# Side-chain swaps in a nanobody against a Flavobacterium lipocalin family protein

Target, a lipocalin family protein from Flavobacterium: MKKIFTLALGFLVLASCSSDDNGSSIDASKFTDKKWYAVSIKVLGQTIPADSDYPECGREYIMFKTGGVFATSYFNEDCQEFVEVGSWVLDGKTIATNQDGSITNAKIKKLTDTQLQVTTQEDYNEDGKTETITLLLSSN

Starting binder, a 116-residue nanobody: EVKLVESGGGLVQPGGSLRLSCAASGSTLFNGIMGWYRQTPGKQRDLVADIINPDFIIYGDSVKGRFTISRDNTKNTVYLQMNSLKPEDTAVYYCYGLSIILRHYWGQGTQVTVSS

Predicted complex (target, then binder):
């Protein structure tokens, strides 16, 4: 219903972000246009290993495409691959993703050619208190 | 697309039991946090139970000792065993999931009615 604004806002946001970023530099080419595989999630002092539901089918991935497309893949039990798309922007050290109106702001804590570690603050249990969630991704 | 589908709701007498199931269709993009929330009309959703891993489970205060959450990791399914049901447990129960890419997923909800 309001998705026409998304295209216009996307253009304006990209222009604004590119003109005003004078903080710590993040070389986006280190994380764009490559597949990122989840290694683990850390929340409430617990580390949860990231396991694929259907590892015989392949590994699910996240991709940040140049041009602002955010892609996530998954498999069903028949090894059919599905790719859902959204958008992303980089603002300083923060990657903001939008998928169907669901916005996540993830701060980059570590970025190498093979590792991407991000943190976010989420009220995941809806108690009004945010919790830090850490996601470790690998390009291998 | 990732989809959460609840089942097992219904009408039950006080003191009775129900078992809710929630199956995640498609890959959940990784084993994240899953749980159950409930809502009565005009109120905010309340935590019923979250399961973060087999050894770390959080229950809402009003259901501790009566409800048990469990997960079948081989089927990507979470269960809620509800015992000693009371009229105040009447609500729509929503399955909840947090994926490893930090997206929130909600089921469509299943009605549980405990006749008073």

The site lies mostly on β-strands, mixing hydrophobic target residues such as Ala38, Val43, Ile48 and Leu135 with polar ones such as Gln99 and Glu122. The binder reaches it through all three CDR loops and framework Tyr37. Numbering is sequential along each chain and follows no antibody scheme.

Every structure, gain, loss and neutral result here is computed rather than measured. Each step modifies the template, meaning the best design so far.

## 1. Thr28→His

With Thr28→His in CDR1, predicted affinity matches the template's. Threonine only grazes target Asp53, whereas histidine rests against target Tyr74. The ring contact brings no evident benefit, and the swap is not kept.

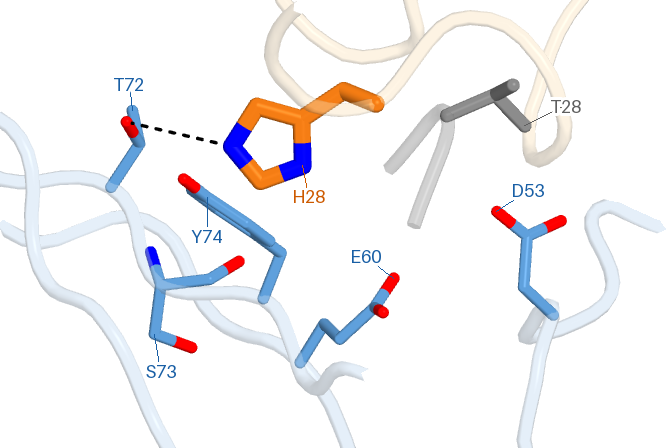
Thr28→His, with the old side chain gray, the new one orange and target residues, including Asp53 and Tyr74, blue. Only one of the repeated predictions is pictured each time, with dashes for its possible hydrogen bonds; some don't hold up in repeat predictions, and the text doesn't count them.

## 2. Thr28→Asp

If the binder undergoes Thr28→Asp, the complex is expected to form about as readily. Aspartate lies near the like charge of target Glu84, and binder His104 loses its hydrogen bond to target Glu122. These contacts do not explain the tolerance. Thr28 stays.

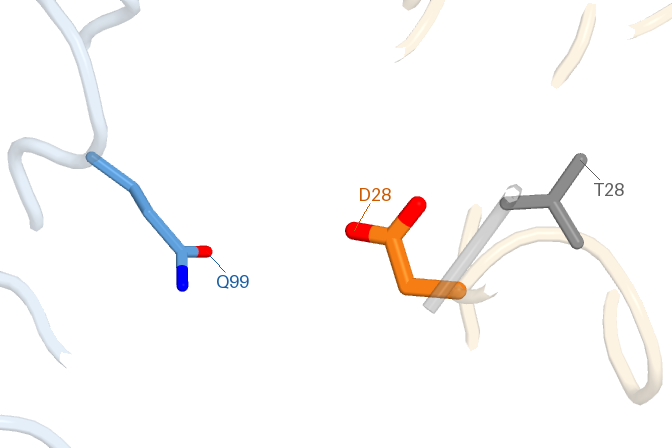
Thr28→Asp with target Gln99, the old binder overlaid on the new pose.

## 3. Arg103→Gly

Introducing Arg103→Gly in CDR3 gives no real change in predicted binding. Arginine's hydrogen bond and packing with target Gln99 give way to a backbone hydrogen bond to target Thr104. The binder repositions, and new contacts elsewhere may offset lost CDR3 packing. Arg103 stays.

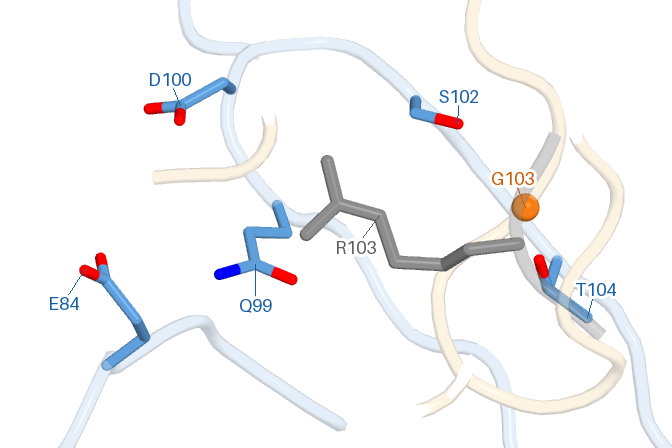
Arg103→Gly with target Gln99, Asp100 and Thr104.

## 4. Ser27→Tyr

The expected effect of Ser27→Tyr on affinity is negligible. This CDR1 position already touches target Tyr74, and the larger ring also reaches target Phe82. The extra aromatic contact apparently adds little, and the template is unchanged.

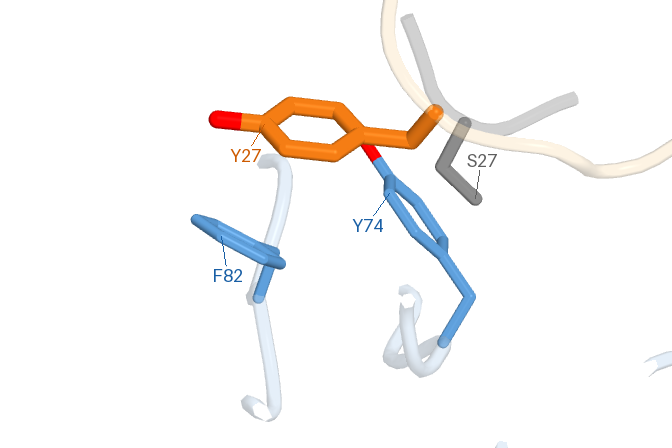
Ser27→Tyr with target Tyr74 and Phe82, the old binder overlaid on the new pose.

## 5. Ile101→Phe

Taken on its own, Ile101→Phe in CDR3 is predicted to favor binding. Isoleucine lies against target Ile62 and Thr72, while phenylalanine nestles among Ala38, Glu60, Tyr61, Ile62 and Leu137. The broad ring probably fills this largely hydrophobic pocket more completely. Binder Arg103 also gains a salt bridge to target Asp100. Phe101 enters the template.

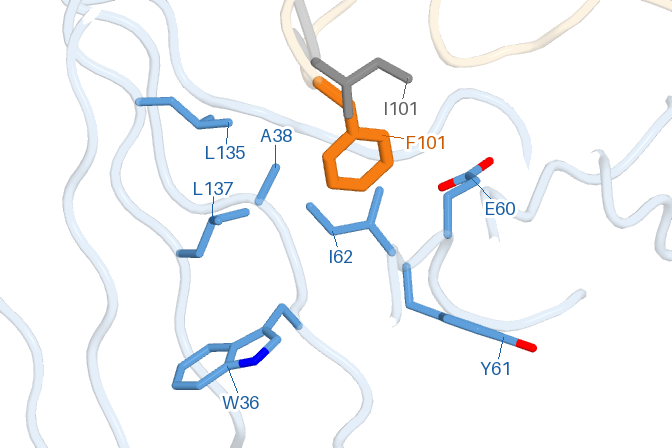
Ile101→Phe with target Ala38, Glu60, Tyr61, Ile62 and Leu137.

## 6. Ser27→Tyr

If Ser27→Tyr is made on this template, modelled binding is essentially untouched. Serine now contacts target Asp53 and Tyr54 and hydrogen-bonds to Glu60. Tyrosine exchanges these for packing against target Tyr74, Asn76 and Phe82, seemingly an even trade. Ser27 stays.

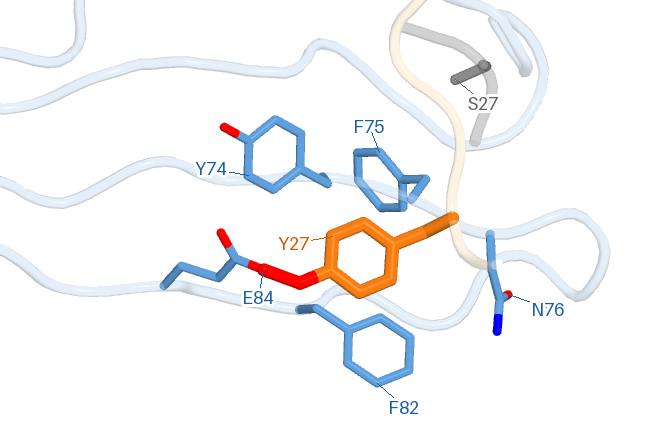
Ser27→Tyr with target Tyr74, Asn76 and Phe82, the old binder overlaid on the new pose.

## 7. Thr28→Ser and Ile33→Leu

With Thr28→Ser and Ile33→Leu in CDR1, predicted affinity rises above the template's. Both old residues make only glancing contacts. Ser28 fits against target Tyr54 and Glu60 and hydrogen-bonds to Glu60 and the Phe75 backbone, perhaps because shedding a methyl lets it approach. Leu33 settles onto hydrophobic target Val43, Leu44 and Tyr124. Neither swap can be credited alone, and both are carried forward.

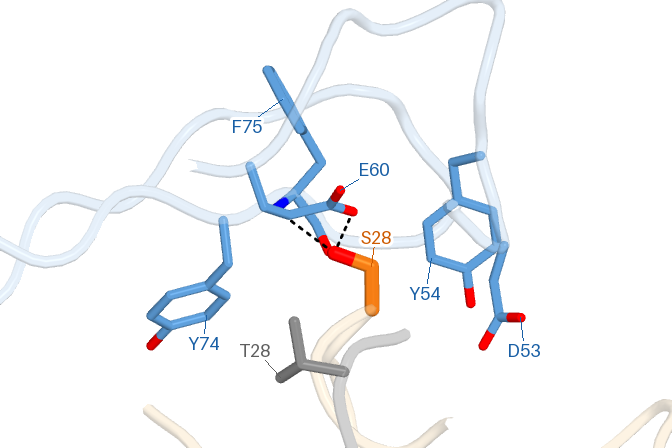
Thr28→Ser with target Tyr54, Glu60 and Phe75, the old binder overlaid on the new pose.

## 8. Ser99→Thr and Ile100→Val

If CDR3 undergoes Ser99→Thr and Ile100→Val, the complex is expected to form less readily. Position 99 merely brushes target Ile41 either way. Val100 keeps isoleucine's contacts with target Ala38 and Ala50 but loses Ile41. Its shorter reach is a plausible cause, though the swaps are not separated. Neither is kept.

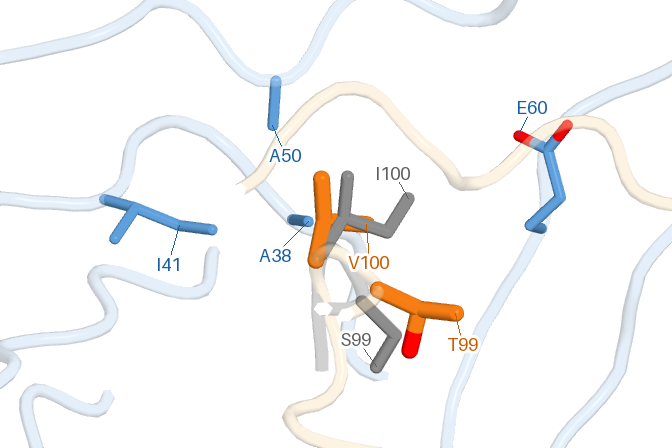
Ser99→Thr and Ile100→Val with target Ala38, Ile41 and Ala50.

## 9. His104→Ile

Introducing His104→Ile in CDR3 brings a decline in predicted binding. Both side chains lie against target Glu122 and Tyr124, but only histidine hydrogen-bonds to the glutamate. Leaving that carboxylate beside a nonpolar group probably costs binding, so His104 stays.

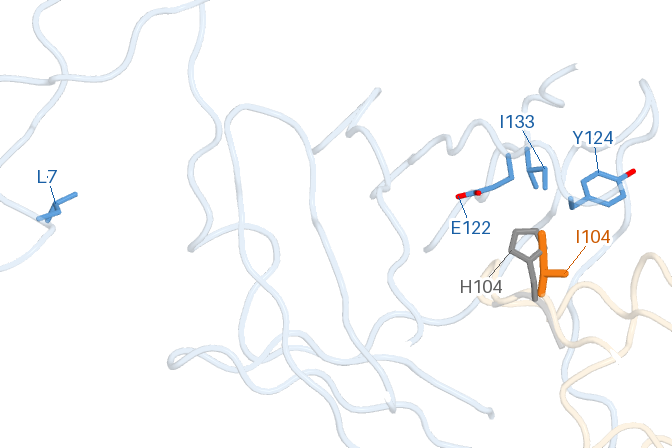
His104→Ile with target Glu122 and Tyr124.

## 10. Ile52→Leu

The computed effect of Ile52→Leu on affinity is strongly detrimental. This CDR2 residue keeps target Ile48 but trades Gln46 for Val43. The binder shifts, and its Ser28 loses packing against target Tyr54 and Glu60. Moving one side-chain branch may thus disturb the fit well beyond CDR2. Ile52 stays.

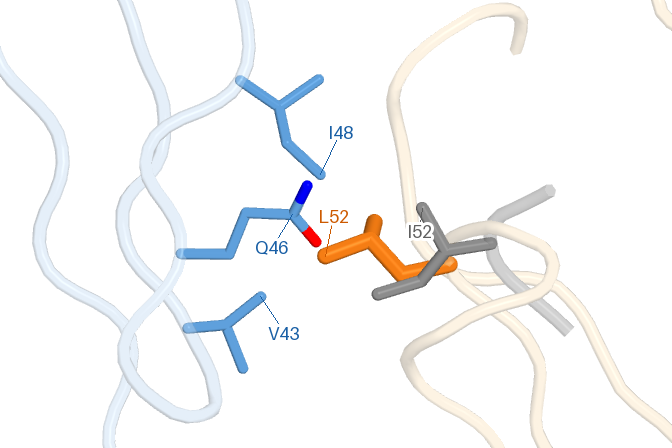
Ile52→Leu with target Val43, Gln46 and Ile48.

## 11. Ser28→Pro

Taken on its own, Ser28→Pro is predicted to disfavor binding sharply. Proline touches target Asp53 and Tyr74 but has neither a hydroxyl nor a backbone NH, and the hydrogen bonds to target Glu60 and Phe75 disappear. This suggests that serine's polar network anchors CDR1. Ser28 stays.

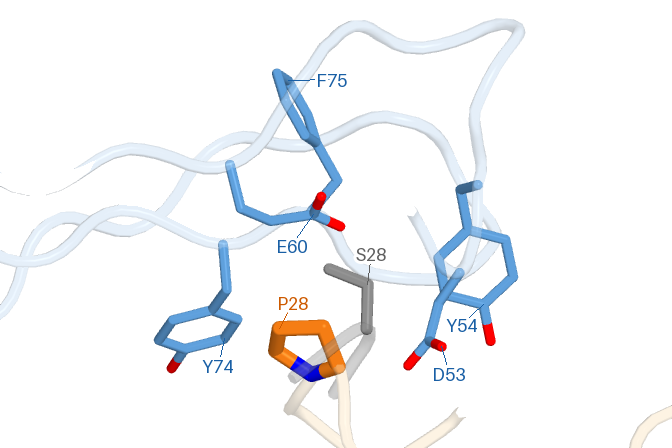
Ser28→Pro with target Asp53, Glu60, Tyr74 and Phe75.

## 12. Phe30→Asn

If Phe30→Asn is made in CDR1, modelled binding is compromised. Either residue only skims target Asp53, so local contacts do not explain the loss. The effect may be indirect, since the binder moves and its Ser28 loses hydrogen bonds to target Glu60 and Phe75. Phe30 stays.

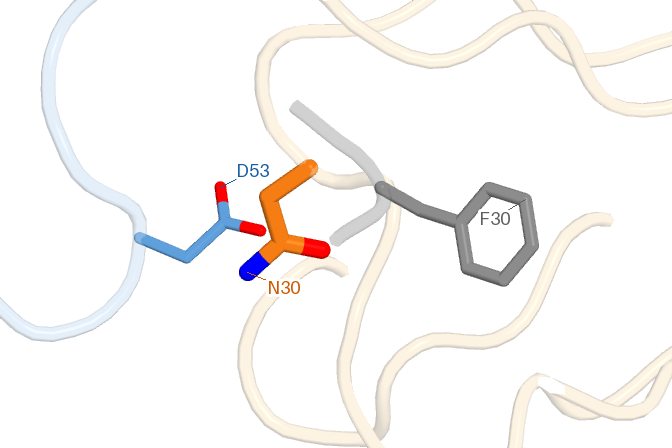
Phe30→Asn with target Asp53, the old binder overlaid on the new pose.

## 13. Gly32→Pro

With Gly32→Pro in CDR1, predicted affinity increases greatly. Glycine scarcely reaches target Ile48, whereas the proline ring presses against both Ile41 and Ile48. Binder Phe30 now meets target Ile48 and Asp51, and binder Ser28 gains a backbone hydrogen bond to target Ser52, although binder Asn31 loses hydrogen bonds. Proline probably supplies nonpolar surface while stiffening the loop in a suitable shape. It joins the template.

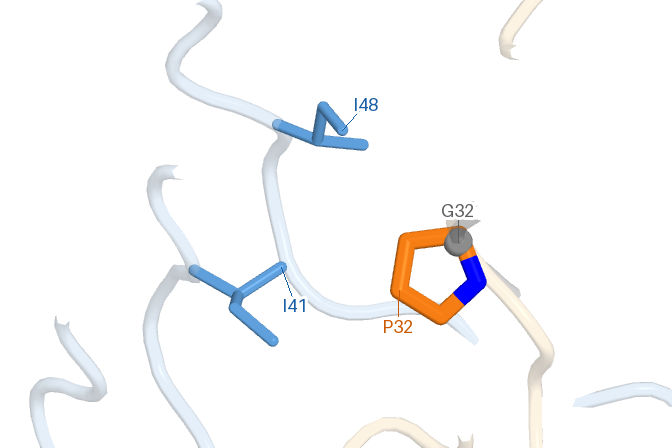
Gly32→Pro with target Ile41 and Ile48.

## 14. Ser28→Val and Ser99→Leu

If the binder undergoes Ser28→Val and Ser99→Leu, the complex is expected to form far less readily. Val28 retains only packing against target Tyr54, losing hydrogen bonds to Ser52, Asp53, Glu60 and Phe75. Leu99, like serine, hardly meets target Ile41. The contacts point to position 28, though a cost at 99 cannot be excluded. Both swaps are dropped.

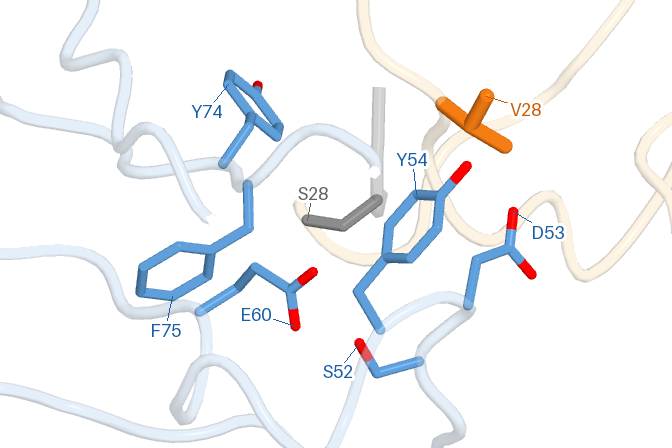
Ser28→Val with target Ser52, Asp53, Tyr54, Glu60 and Phe75.

## 15. Leu102→Tyr

Introducing Leu102→Tyr in CDR3 produces a steep decline in predicted binding. Tyrosine keeps leucine's contacts with target Ile133 and Leu135, adds Thr104, Val118 and Thr120, and hydrogen-bonds to the target backbone. Binder Asn76 loses its hydrogen bond to target Asp53, but the contacts do not readily explain so large a drop. The bulky, polar-tipped ring may crowd the site. Leu102 stays.

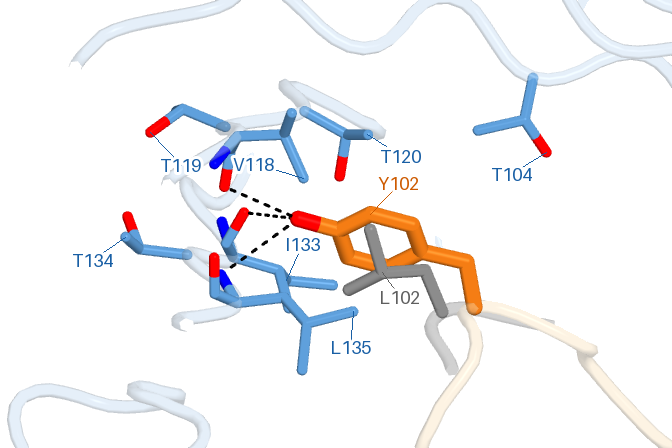
Leu102→Tyr with target Val118, Thr120, Ile133 and Leu135.

## 16. Phe30→Ser and Ile52→Leu

The computed effect of Phe30→Ser with Ile52→Leu on affinity is detrimental. Ser30 gains hydrogen bonds to target Asp51 and Leu52 keeps target Gln46, but binder positions 30, 32 and 52 all lose their packing against target Ile48. Uncovering that hydrophobic residue probably outweighs the polar gains. Neither swap is kept.

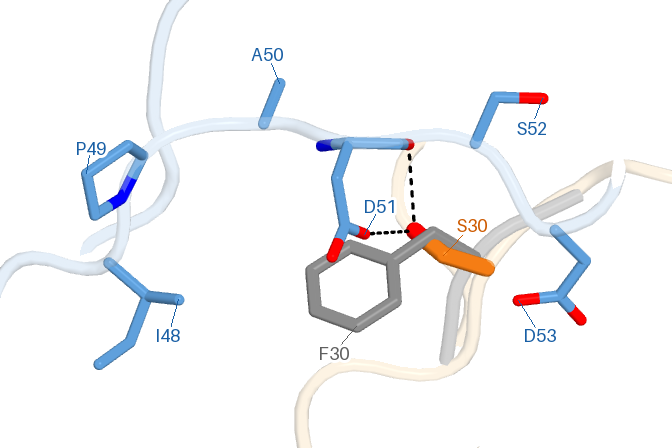
Phe30→Ser with target Ile48 and Asp51.

## 17. Ser27→Tyr

Taken on its own in the Pro32 template, Ser27→Tyr is predicted to disfavor binding strongly. Serine touches target Tyr74, and tyrosine again extends to target Asn76 and Phe82. Here, however, binder Ser28 loses backbone hydrogen bonds to target Ser52 and Asp53. The templates in steps 4 and 6 lack this serine network, which may explain their tolerance. Ser27 stays.

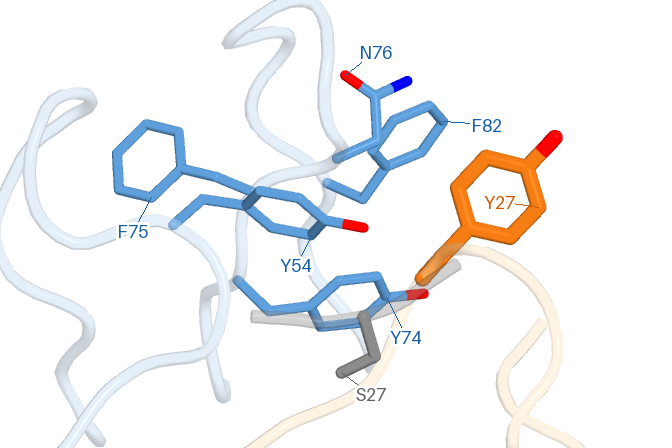
Ser27→Tyr with target Tyr74, Asn76 and Phe82.

## 18. Leu33→Asp

If Leu33→Asp is made, modelled binding is severely compromised. Aspartate keeps target Tyr124 but loses Leu44, and the binder shifts, breaking part of its Ser28 network. A carboxylate is probably costly to bury against this hydrophobic patch. Leu33 stays.

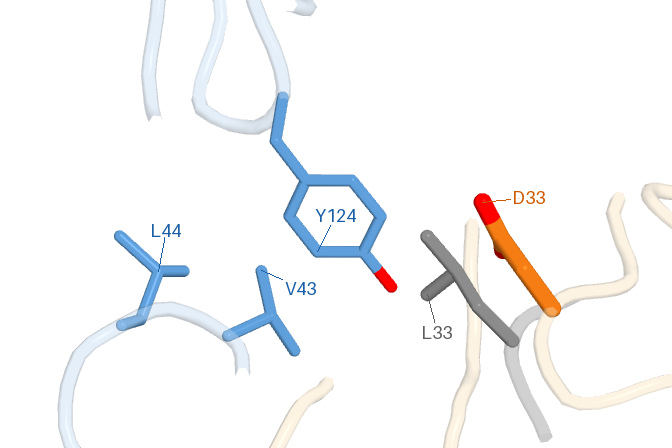
Leu33→Asp with target Val43, Leu44 and Tyr124.

## Final design and target preferences

The best design is the template from step 13, which carries Thr28→Ser, Gly32→Pro, Ile33→Leu and Ile101→Phe. It is predicted to bind far better than the starting nanobody, and its interface is modelled with confidence.

Final sequence: EVKLVESGGGLVQPGGSLRLSCAASGSSLFNPLMGWYRQTPGKQRDLVADIINPDFIIYGDSVKGRFTISRDNTKNTVYLQMNSLKPEDTAVYYCYGLSIFLRHYWGQGTQVTVSS

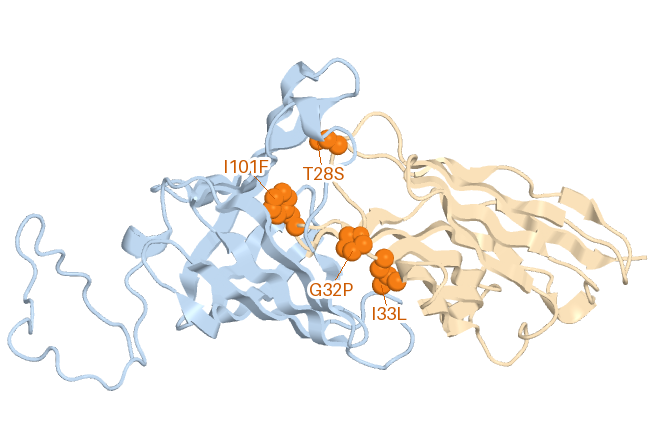
The final complex, with the target pale blue, the binder pale orange and side chains that differ from the start as orange spheres.

The predictions favor a precise polar anchor beside well-fitted hydrophobic groups. In CDR1, that means serine at 28 bonding to target Glu60 and Phe75, proline at 32 against target Ile41 and Ile48, and leucine at 33 against target Leu44 and Tyr124. Binder Phe30 and Ile52 help cover target Ile48.

In CDR3, they favor an aromatic ring at 101 beside target Tyr61 and Ile62, aliphatic Ile100 and Leu102, and histidine over isoleucine at 104, near target Glu122 and Tyr124.

They disfavor nonpolar replacements for binder Ser28, negative charge at 33, leucine at 52, small polar residues at 30, and tyrosine at 102 or, once the serine network is in place, at 27. Preserving that network and the hydrophobic fit appears to matter more than simply adding contacts.